# Antibody Fv variants against a bacterial YfcL family protein

Target, a YfcL family protein: MQIERAENLLQWLLSEEDCENDDRRFYCSYLIAHTSLAMSDSVSDSNFFSTMAQSLLETLDKDKLSDQDKTGINSLWLEACDL

Starting Fv, numbered sequentially along each chain: VH: EVQLQESGPSLVKPSQTLSLTCSVTGDSVSSGAWSWIRKFPGNKLEYMGYIRSDGSTEYHPSLKSRISITRDTSKNQYYLQLNSVTTEDTATYYCASFYGNVWGAGTTVTVSS VL: DIVLTQSPATLSVTPGDSVSLSCRASQSVGIVLHWYQQKSHESPRLLIKYASKRLSGIPSRFSGSGSGTDFTLSINSVETEDFGMYFCQQRLHSLGTFGGGTKLEIK

In silico complex, binder last:
Amino acid sequence: MQIERAENLLQWLLSEEDCENDDRRFYCSYLIAHTSLAMSDSVSDSNFFSTMAQSLLETLDKDKLSDQDKTGINSLWLEACDL
Amino acid sequence: EVQLQESGPSLVKPSQTLSLTCSVTGDSVSSGAWSWIRKFPGNKLEYMGYIRSDGSTEYHPSLKSRISITRDTSKNQYYLQLNSVTTEDTATYYCASFYGNVWGAGTTVTVSS
Amino acid sequence: DIVLTQSPATLSVTPGDSVSLSCRASQSVGIVLHWYQQKSHESPRLLIKYASKRLSGIPSRFSGSGSGTDFTLSINSVETEDFGMYFCQQRLHSLGTFGGGTKLEIK
């Protein structure tokens, strides 16, 4: 599997999306959307993580997100990358 | 268990403001994210917008100029206000949790002279 | 806007039949595609989220598959309580859009 890490990360996010904390669920849903799109365009985990970094850099500033949301999404992304 | 119930007028005249209330039980309106969704005659569903736990909102682009979603934490309610309605706003209006796992029963609003 | 096209518009079946309902997106939505059931005089009920994740309490005869632009809801051995409308919803960004629905009715 050329994107095994990406698939494990997506499954982890899907599990975390069921949490009771509303902010964390929101951050999960944000990352699930980006992750699933990046996976469809990626041929390797290296390509996937490169695509995700670029996607998040571009969209976190463009989307109407509070500073708290940006911090929360980045923090959750760091958790996901430690898998 | 979380329950949602819509209330408001069933008939509104064109050019007036449609105001609906969603009463939330089993959870605090301030701790969740809450939506308004409507179903037109002909079974077309439209996601109108939502309010998050921090009070921030996002609205459907076609409604941005005339929609407002607000809440009152002391009453555990959130509200839809839709200005300048036309007959094309005739629909069944639902309140729902942001993630779509809990819905109210719906309330049918007719816009007519 | 992302357009979701559901087919067929109406599906007439006998209880016990197995059926598949199609939802096609005008552009990729990854796996951010959800399925709802709405019976007469009821509000919508979320069945499946993220293309294939069945919610707690939803019978195992319901399953979802697909990614990108082509999605399927399958009902294995339709029961009488399954008749009604079925909608797909994409939420790739923010609010999302709904498909036009498939009506599942008794033959």
């Amino acid at each position: 599997m050329q994107i095994e890490r990406a698939e494990n990360l997506l499954q982890w996010l899907l599990s975390e999306e069921d949490c009771e904390n509303d902010d964390r669920r929101f951050y999960c849903s944000y990352l699930i959307a980006h992750t699933s799109l990046a996976m469809s365009d990626s041929v390797s985990d290296s390509n996937f993580f490169s695509t995700m970094a670029q996607s998040l850099l571009e969209t976190l500033d463009k989307d109407k997100l509070s500073d708290q949301d940006k911090t929360g999404i980045n923090s959750l992304w760091l958790e996901a990358c430690d898998l | 268990e979380v329950q949602l119930q819509e209330s408001g007028p069933s008939l509104v005249k064109p050019s007036q403001t449609l105001s609906l209330t969603c009463s939330v039980t089993g959870d605090s309106v301030s701790s969740g994210a809450w939506s308004w969704i409507r179903k037109f005659p002909g079974n077309k569903l439209e996601y109108m917008g939502y309010i998050r736990s921090d009070g921030s909102t996002e609205y459907h682009p076609s409604l941005k100029s005339r929609i407002s979603i607000t809440r009152d934490t002391s009453k555990n309610q959130y509200y839809l206000q839709l200005n300048s309605v036309t007959t094309e706003d005739t629909a069944t209006y639902y309140c729902a949790s942001f993630y779509g796992n809990v819905w109210g029963a719906g309330t049918t609003v007719t816009v007519s002279s | 806007d992302i357009v979701l096209t559901q087919s067929p518009a109406t599906l007439s079946v006998t209880p016990g039949d197995s059926v598949s309902l199609s939802c096609r997106a005008s552009q990729s939505v990854g796996i951010v595609l959800h399925w709802y059931q709405q019976k007469s005089h009821e509000s919508p009920r979320l069945l499946i989220k993220y293309a294939s994740k069945r919610l707690s309490g939803i019978p195992s005869r319901f399953s979802g598959s697909g990614s990108g632009t082509d999605f399927t809801l399958s009902i294995n051995s339709v029961e009488t309580e399954d008749f009604g409308m079925y909608f797909c919803q994409q939420r790739l960004h923010s609010l999302g859009t709904f498909g036009g629905g498939t009506k599942l009715e008794i033959k």

All structures and binding effects here are computed, not measured.

## 1. VH positions 50 and 98

This variant changes VH tyrosine 50 to glutamate and VH phenylalanine 98 to tyrosine. In the starting design, the first parent, Tyr50 grazes target Phe26 and Phe98 rests against it. Given these mutations, the Fv is predicted to bind worse. Tyr98 keeps the contact, while Glu50 has no steady partner. Added polarity may suit the surroundings of Phe26 poorly.

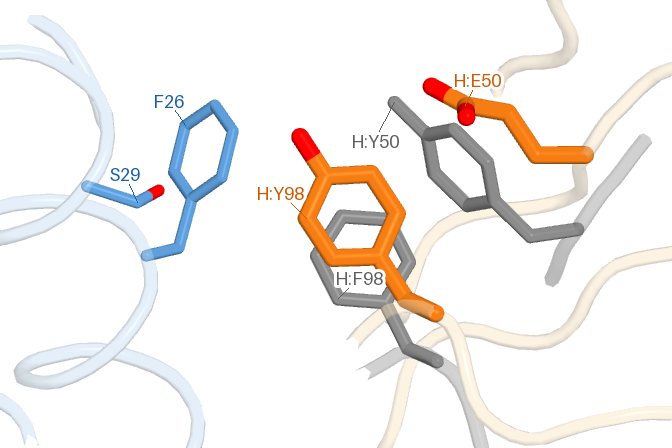
VH tyrosine 50 to glutamate and phenylalanine 98 to tyrosine near target Phe26 and Ser29, with old side chains gray, new ones orange and target residues blue. The close-ups each come from a single predicted structure, whose polar contacts are dashed; the description keeps to bonds found in a majority of the models.

## 2. VH position 32

The mutation is VH glycine 32 to valine, at a CDR-H1 position that brushes target Asp22. Predicted binding goes up, and this variant becomes the parent. Val32 packs against Asp22, probably supplying surface that glycine lacks. VH Lys64 also no longer sits near the like-charged target Lys64.

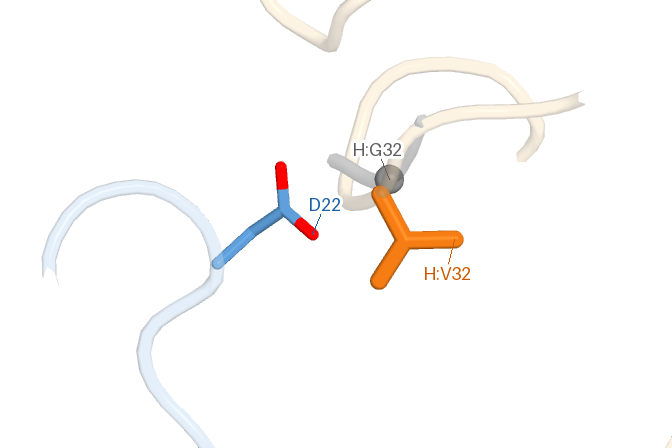
VH glycine 32 to valine beside target Asp22.

## 3. VH position 99 and VL position 92

The mutations are VH tyrosine 99 to glutamate and VL leucine 92 to aspartate. Tyr99, in CDR-H3, lies against target Arg25 and hydrogen-bonds to the Phe26 backbone; Leu92, in CDR-L3, contacts target Ala33 and Leu37. The Fv ends up binding far worse in the prediction. Glu99 forms a salt bridge with Arg25 but loses the backbone bond and sits near target Glu17. Asp92 puts a charge against Leu37, and VL Ile31 loses some packing. Both acids may be poorly placed.

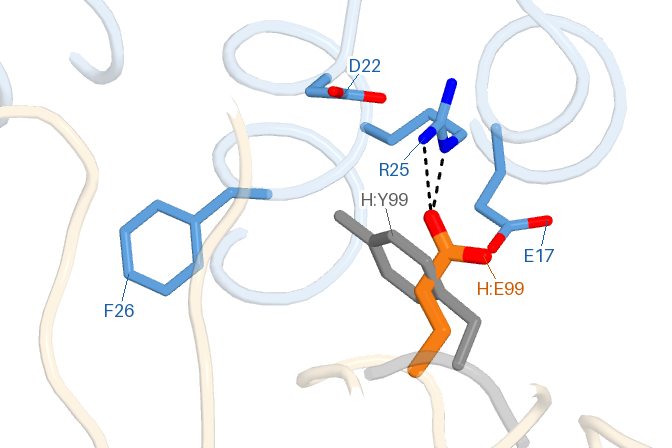
VH tyrosine 99 to glutamate with target Glu17, Asp22, Arg25 and Phe26.

## 4. VL positions 30 and 53

Here VL glycine 30 goes to valine and VL lysine 53 to tryptophan. Gly30 skims target Ser36 and Leu37, while Lys53 pairs with target Asp18 and hydrogen-bonds to the Leu14 backbone. Set against the parent, the variant's computed binding is far inferior. No reliable pose emerges. Tryptophan cannot replace the salt bridge, and valine may crowd CDR-L1, but their effects cannot be separated.

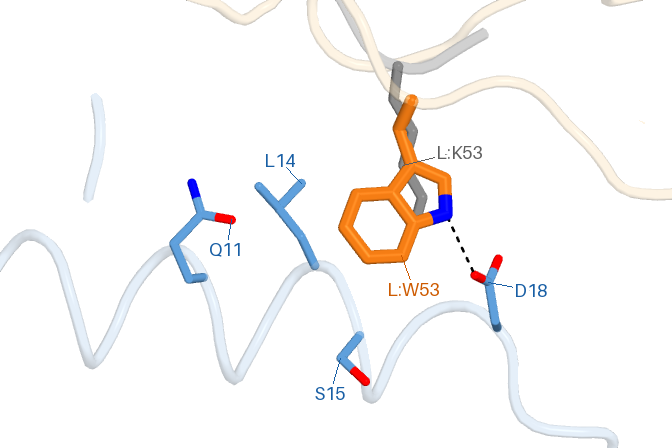
VL lysine 53 to tryptophan with target Gln11, Leu14, Ser15 and Asp18.

## 5. VL positions 30 and 94

This variant takes VL glycine 30 to arginine and VL serine 94 to alanine. Gly30 lies at the edge of target Ser36 and Leu37, and Ser94 just reaches target Phe26. With these mutations, the Fv ranks far below the parent in predicted binding. Its placement is uncertain. Arginine is the more drastic change, and the loop may need glycine's small size or backbone freedom.

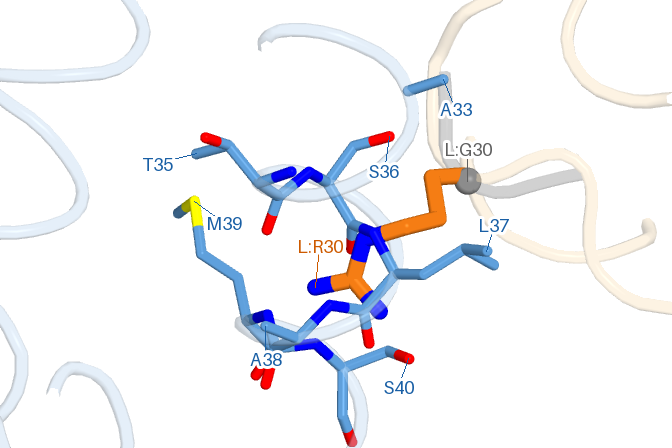
VL glycine 30 to arginine, laid onto the parent's pose, near target Ala33, Ser36, Leu37 and Ser40.

## 6. VH position 31 and VL position 92

The mutations are VH serine 31 to histidine and VL leucine 92 to tryptophan. Ser31 grazes target Asp22, and Leu92 rests on target Ala33 and Leu37. Following these changes, the target is expected to be bound less well than by the parent. His31 only brushes target Glu20 and Asp22, while Trp92 keeps leucine's contacts and adds target His34. The contacts do not explain the decline.

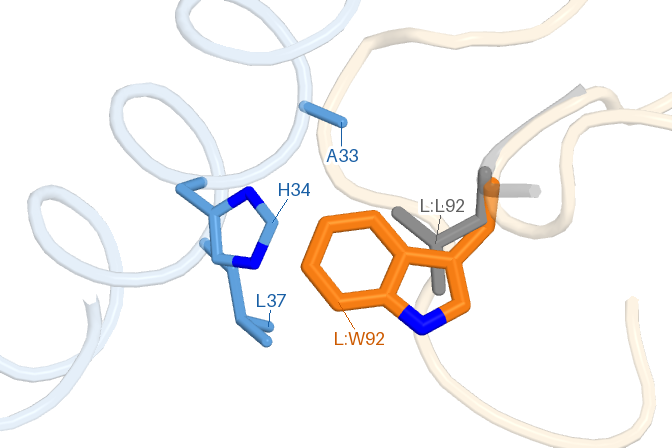
VL leucine 92 to tryptophan with target Ala33, His34 and Leu37.

## 7. VL position 31

The mutation is VL isoleucine 31 to tryptophan. Ile31 nestles among target Leu10, Leu14, Ile32 and Ser36, and its backbone hydrogen-bonds to Ser36. Given tryptophan here, the Fv is expected to bind far worse. The complex has no dependable pose, suggesting that this mostly hydrophobic pocket fits a branched aliphatic side chain but not a broad, rigid indole.

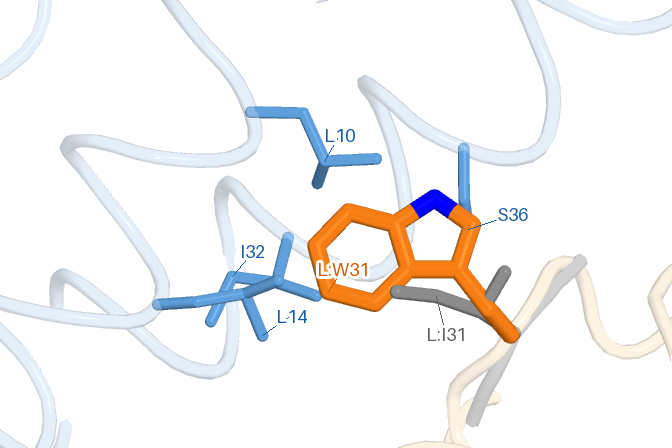
VL isoleucine 31 to tryptophan, laid onto the parent's pose, with target Leu10, Leu14, Ile32 and Ser36.

## 8. VH positions 50 and 98

This variant changes VH tyrosine 50 to arginine and VH phenylalanine 98 to methionine. Tyr50 touches target Phe26 lightly, and Phe98 more fully. Predicted binding goes down. Met98 still meets Phe26, but Arg50 finds no lasting contact and VH Tyr99 loses its bond to the Phe26 backbone. As in variant 1, the original aromatic pair seems the better fit.

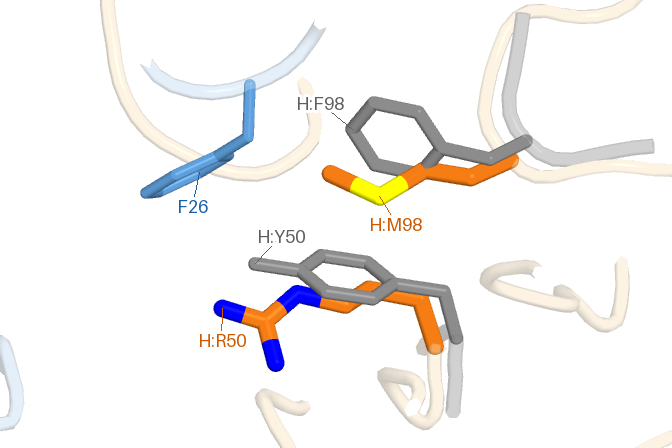
VH tyrosine 50 to arginine and phenylalanine 98 to methionine around target Phe26.

## 9. VL position 50

The mutation is VL tyrosine 50 to phenylalanine, where the CDR-L2 ring lies against target Leu14, Glu17 and Ile32. The Fv ends up with weaker modelled binding. Phe50 touches the same residues, so the contacts offer no explanation. The missing hydroxyl may suit the polar surroundings near Glu17.

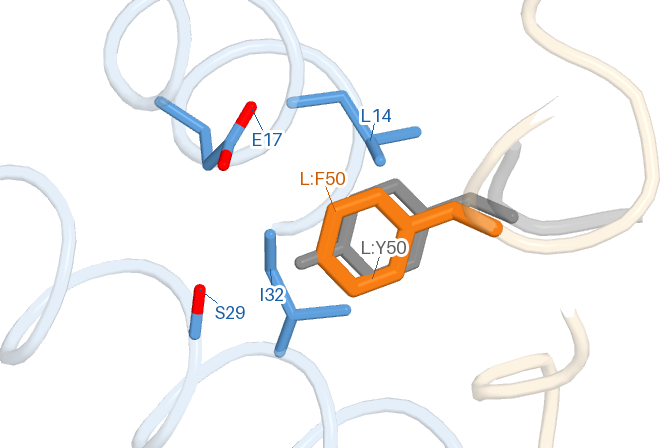
VL tyrosine 50 to phenylalanine with target Leu14, Glu17, Ser29 and Ile32.

## 10. VH position 99 and VL position 92

Here VH tyrosine 99 goes to threonine and VL leucine 92 to phenylalanine. Tyr99 engages target Arg25 and the Phe26 backbone, and Leu92 covers target Ala33 and Leu37. Compared with the parent, predicted binding is far inferior. Phe92 preserves leucine's contacts, but Thr99 scarcely reaches Arg25 and loses the hydrogen bond. Threonine's short reach is a plausible cause, though it is not tested alone.

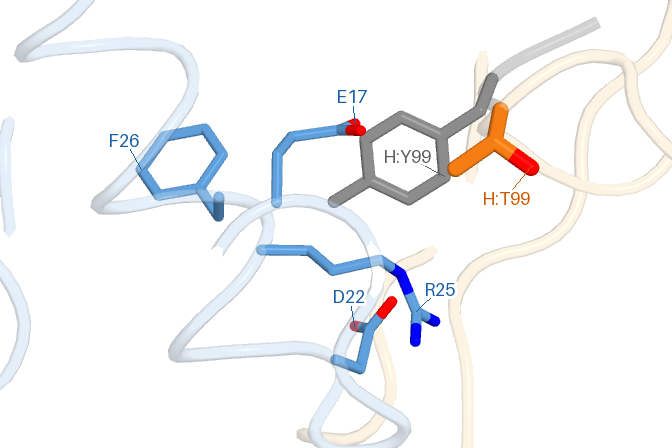
VH tyrosine 99 to threonine with target Glu17, Asp22, Arg25 and Phe26.

## 11. VH position 56 and VL position 92

The mutations are VH serine 56 to asparagine and VL leucine 92 to valine. Ser56, in CDR-H2, has no steady partner, while Leu92 contacts target Ala33 and Leu37. With these mutations, the Fv ranks above the parent in computed binding, and both carry forward. Asn56 brushes target Ser66, and Val92 keeps only Leu37. VH Tyr99 gains a hydrogen bond to target Asp22, although VH Asp54 now lies near the like-charged target Asp69. The interface may seat better overall, but neither mutation can be credited alone.

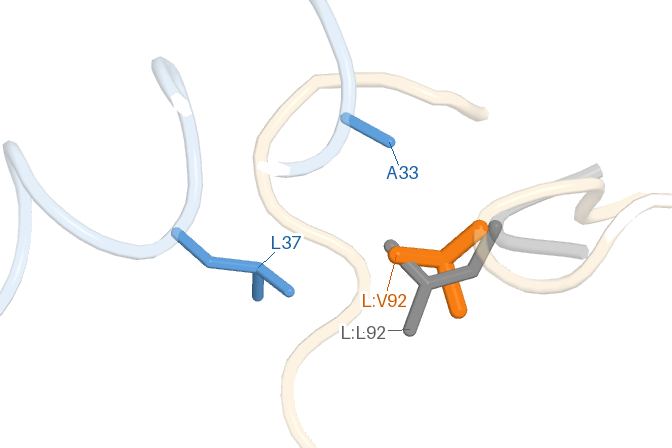
VL leucine 92 to valine with target Ala33 and Leu37.

## 12. VH position 50 and VL position 30

This variant takes VH tyrosine 50 to valine and VL glycine 30 to tryptophan. Tyr50 grazes target Phe26, and Gly30 skims target Ser36 and Leu37. Following these changes, the target is predicted to be bound far worse than by the parent. No trustworthy pose is found. The CDR-L1 loop may again resist losing glycine, and removing the Tyr50 ring could also contribute.

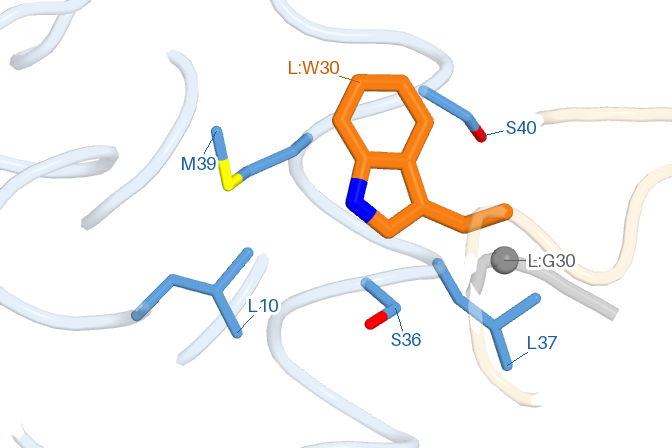
VL glycine 30 to tryptophan with target Leu10, Ser36, Leu37, Met39 and Ser40.

## 13. VH position 52 and VL position 32

The mutations are VH arginine 52 to valine and VL valine 32 to methionine. Arg52 forms salt bridges with target Asp23 and Asp69 and leans on Phe26; VL Val32 contacts target Ala33. Given this pair, the Fv is predicted to bind far worse. Val52 has no steady contact, and VH Phe98 loses Phe26. Met32 adds target Ile32, and VL Tyr50 gains hydrogen bonds to target Glu17 and Ser29. These gains probably cannot offset leaving the aspartates without their arginine.

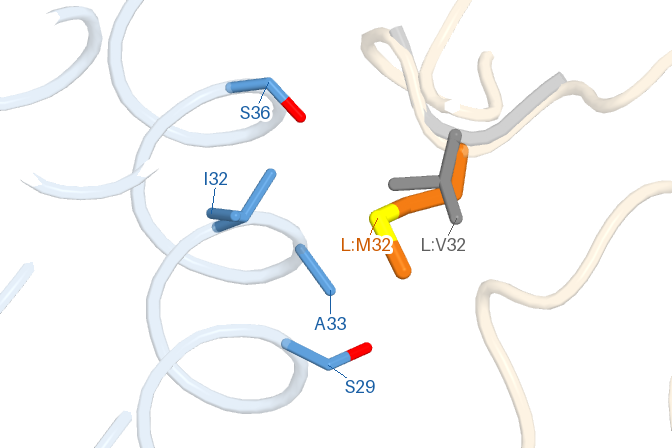
VL valine 32 to methionine with target Ser29, Ile32, Ala33 and Ser36.

## 14. VH position 99

The mutation is VH tyrosine 99 to methionine. Tyr99 rests on target Arg25 and hydrogen-bonds to Asp22 and the Phe26 backbone. Computed binding goes down. Met99 loses these interactions and only grazes target Glu17, though VH Ala33 and Tyr50 pick up contacts. This lone change suggests that a flexible hydrophobic chain cannot replace tyrosine's ring and hydroxyl.

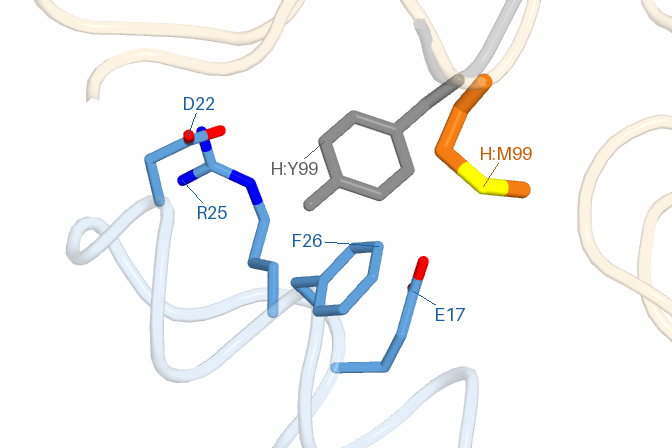
VH tyrosine 99 to methionine with target Glu17, Asp22, Arg25 and Phe26.

## 15. VH position 98

The mutation is VH phenylalanine 98 to proline, replacing a ring that packs against target Phe26. The Fv ends up with poorer predicted binding. Pro98 makes no lasting contact. Lost aromatic packing is a likely reason, and proline may also constrain CDR-H3.

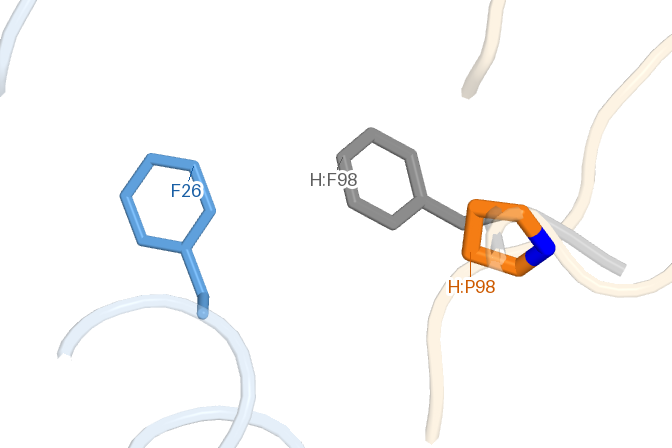
VH phenylalanine 98 to proline beside target Phe26.

## 16. VH position 57 and VL position 29

Here VH threonine 57 goes to serine and VL valine 29 to glutamate. The Thr57 backbone hydrogen-bonds to target Lys64, and Val29 just reaches target Ser36 and Leu37. Set against the parent, the variant's predicted binding is far inferior. Ser57 loses the bond, while Glu29 keeps the same faint contacts. That hardly explains so large a drop; a charge at VL position 29 may unsettle CDR-L1.

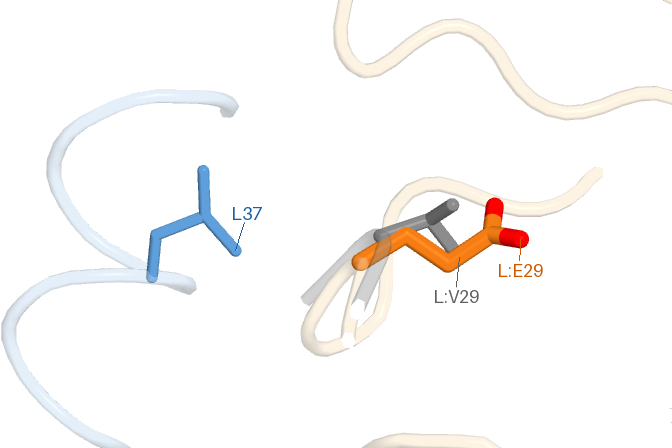
VL valine 29 to glutamate near target Leu37.

## 17. VH position 99 and VL position 30

This variant changes VH tyrosine 99 to tryptophan and VL glycine 30 to histidine. Tyr99 engages target Asp22, Arg25 and the Phe26 backbone, and Gly30 skims target Ser36 and Leu37. With these mutations, the Fv ranks below the parent in modelled binding. Trp99 keeps the Asp22 bond and packs on Arg25, Phe26 and Ser29, but loses the backbone bond. His30 packs against and hydrogen-bonds to Ser36, while VL Ile31 loses its hold there. The new contacts may displace better ones.

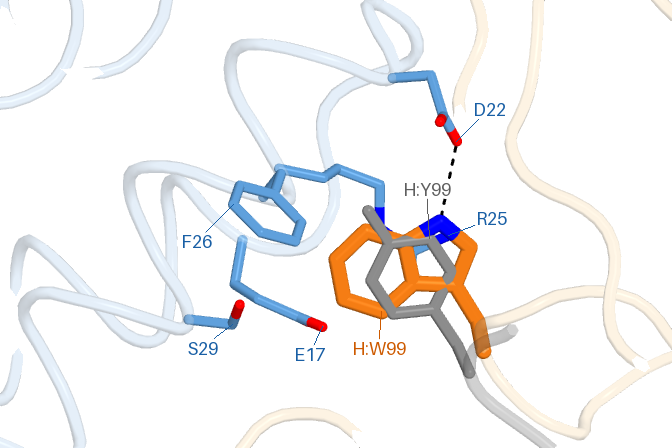
VH tyrosine 99 to tryptophan with target Glu17, Asp22, Arg25, Phe26 and Ser29.

## 18. VH positions 33 and 53

The mutations are VH alanine 33 to serine and VH serine 53 to threonine. Both old residues brush target Asp22, and Ser53 also grazes Asp23. Following these changes, the target is expected to be bound better than by the parent, and both are kept. Ser33 hydrogen-bonds to Asp22 through backbone and side chain, while Thr53 packs against Asp22 and bonds to Asp23. VH Arg52 adds a salt bridge to Asp22, and VH Asn56 bonds to the target Lys64 backbone, though VH Val32 loses its packing. Together, the small hydroxyl side chains appear to complement this acidic patch.

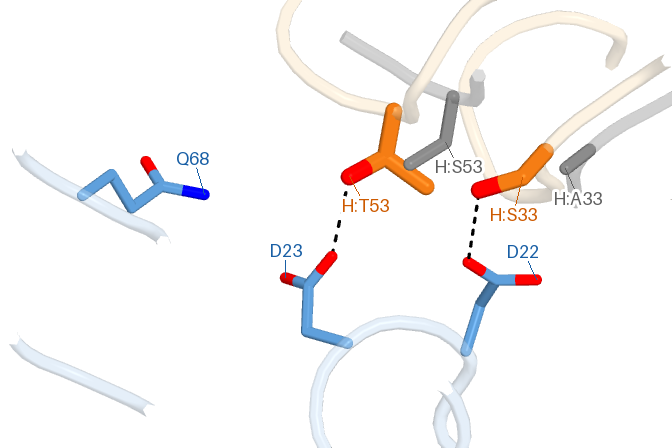
VH alanine 33 to serine and serine 53 to threonine with target Asp22, Asp23 and Gln68.

## The final design and what the target favors

Variant 18 is the best overall, with a confidently modelled interface and far better predicted binding than the start. It carries VH Val32, Ser33, Thr53 and Asn56, and VL Val92.

Final Fv: VH: EVQLQESGPSLVKPSQTLSLTCSVTGDSVSSVSWSWIRKFPGNKLEYMGYIRTDGNTEYHPSLKSRISITRDTSKNQYYLQLNSVTTEDTATYYCASFYGNVWGAGTTVTVSS VL: DIVLTQSPATLSVTPGDSVSLSCRASQSVGIVLHWYQQKSHESPRLLIKYASKRLSGIPSRFSGSGSGTDFTLSINSVETEDFGMYFCQQRVHSLGTFGGGTKLEIK

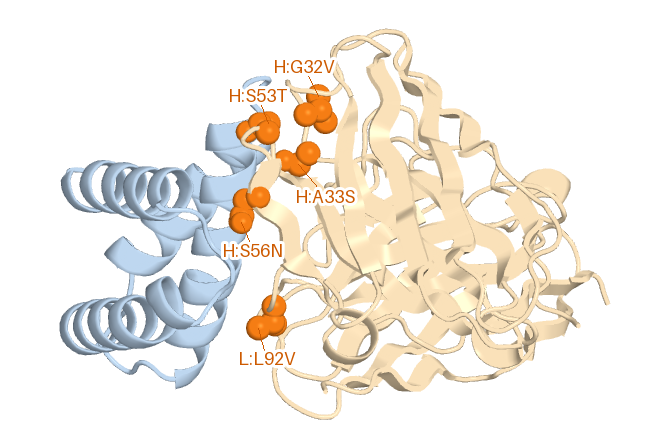
The final complex, with the target pale blue, the Fv pale orange and side chains that differ from the start as orange spheres.

The predictions favor meeting target Asp22, Asp23 and Asp69 with arginine at VH 52, supported by small hydrogen-bond donors at VH 33 and 53. Around target Arg25 and Phe26, they favor the aromatic VH Tyr50, Phe98 and Tyr99. VH Asn56 and the Thr57 backbone offer polar contacts to target Lys64.

On the VL side, they favor compact aliphatic residues: Ile31 against target Leu10 and Leu14, Val32 against Ala33, and Val92 against Leu37. VL Tyr50 is predicted to do better with its hydroxyl, and VL Lys49 and Lys53 complement the acidic patch of target Glu17 and Asp18.

The predictions argue against tryptophan at VL 31, proline at VH 98 and replacing VH Tyr99. With less certainty, because these mutations come in pairs, they also disfavor replacing VL Gly30, removing the charge at VH 52 or VL 53, large aromatics at VL 92, and acids at VL 29 or 92.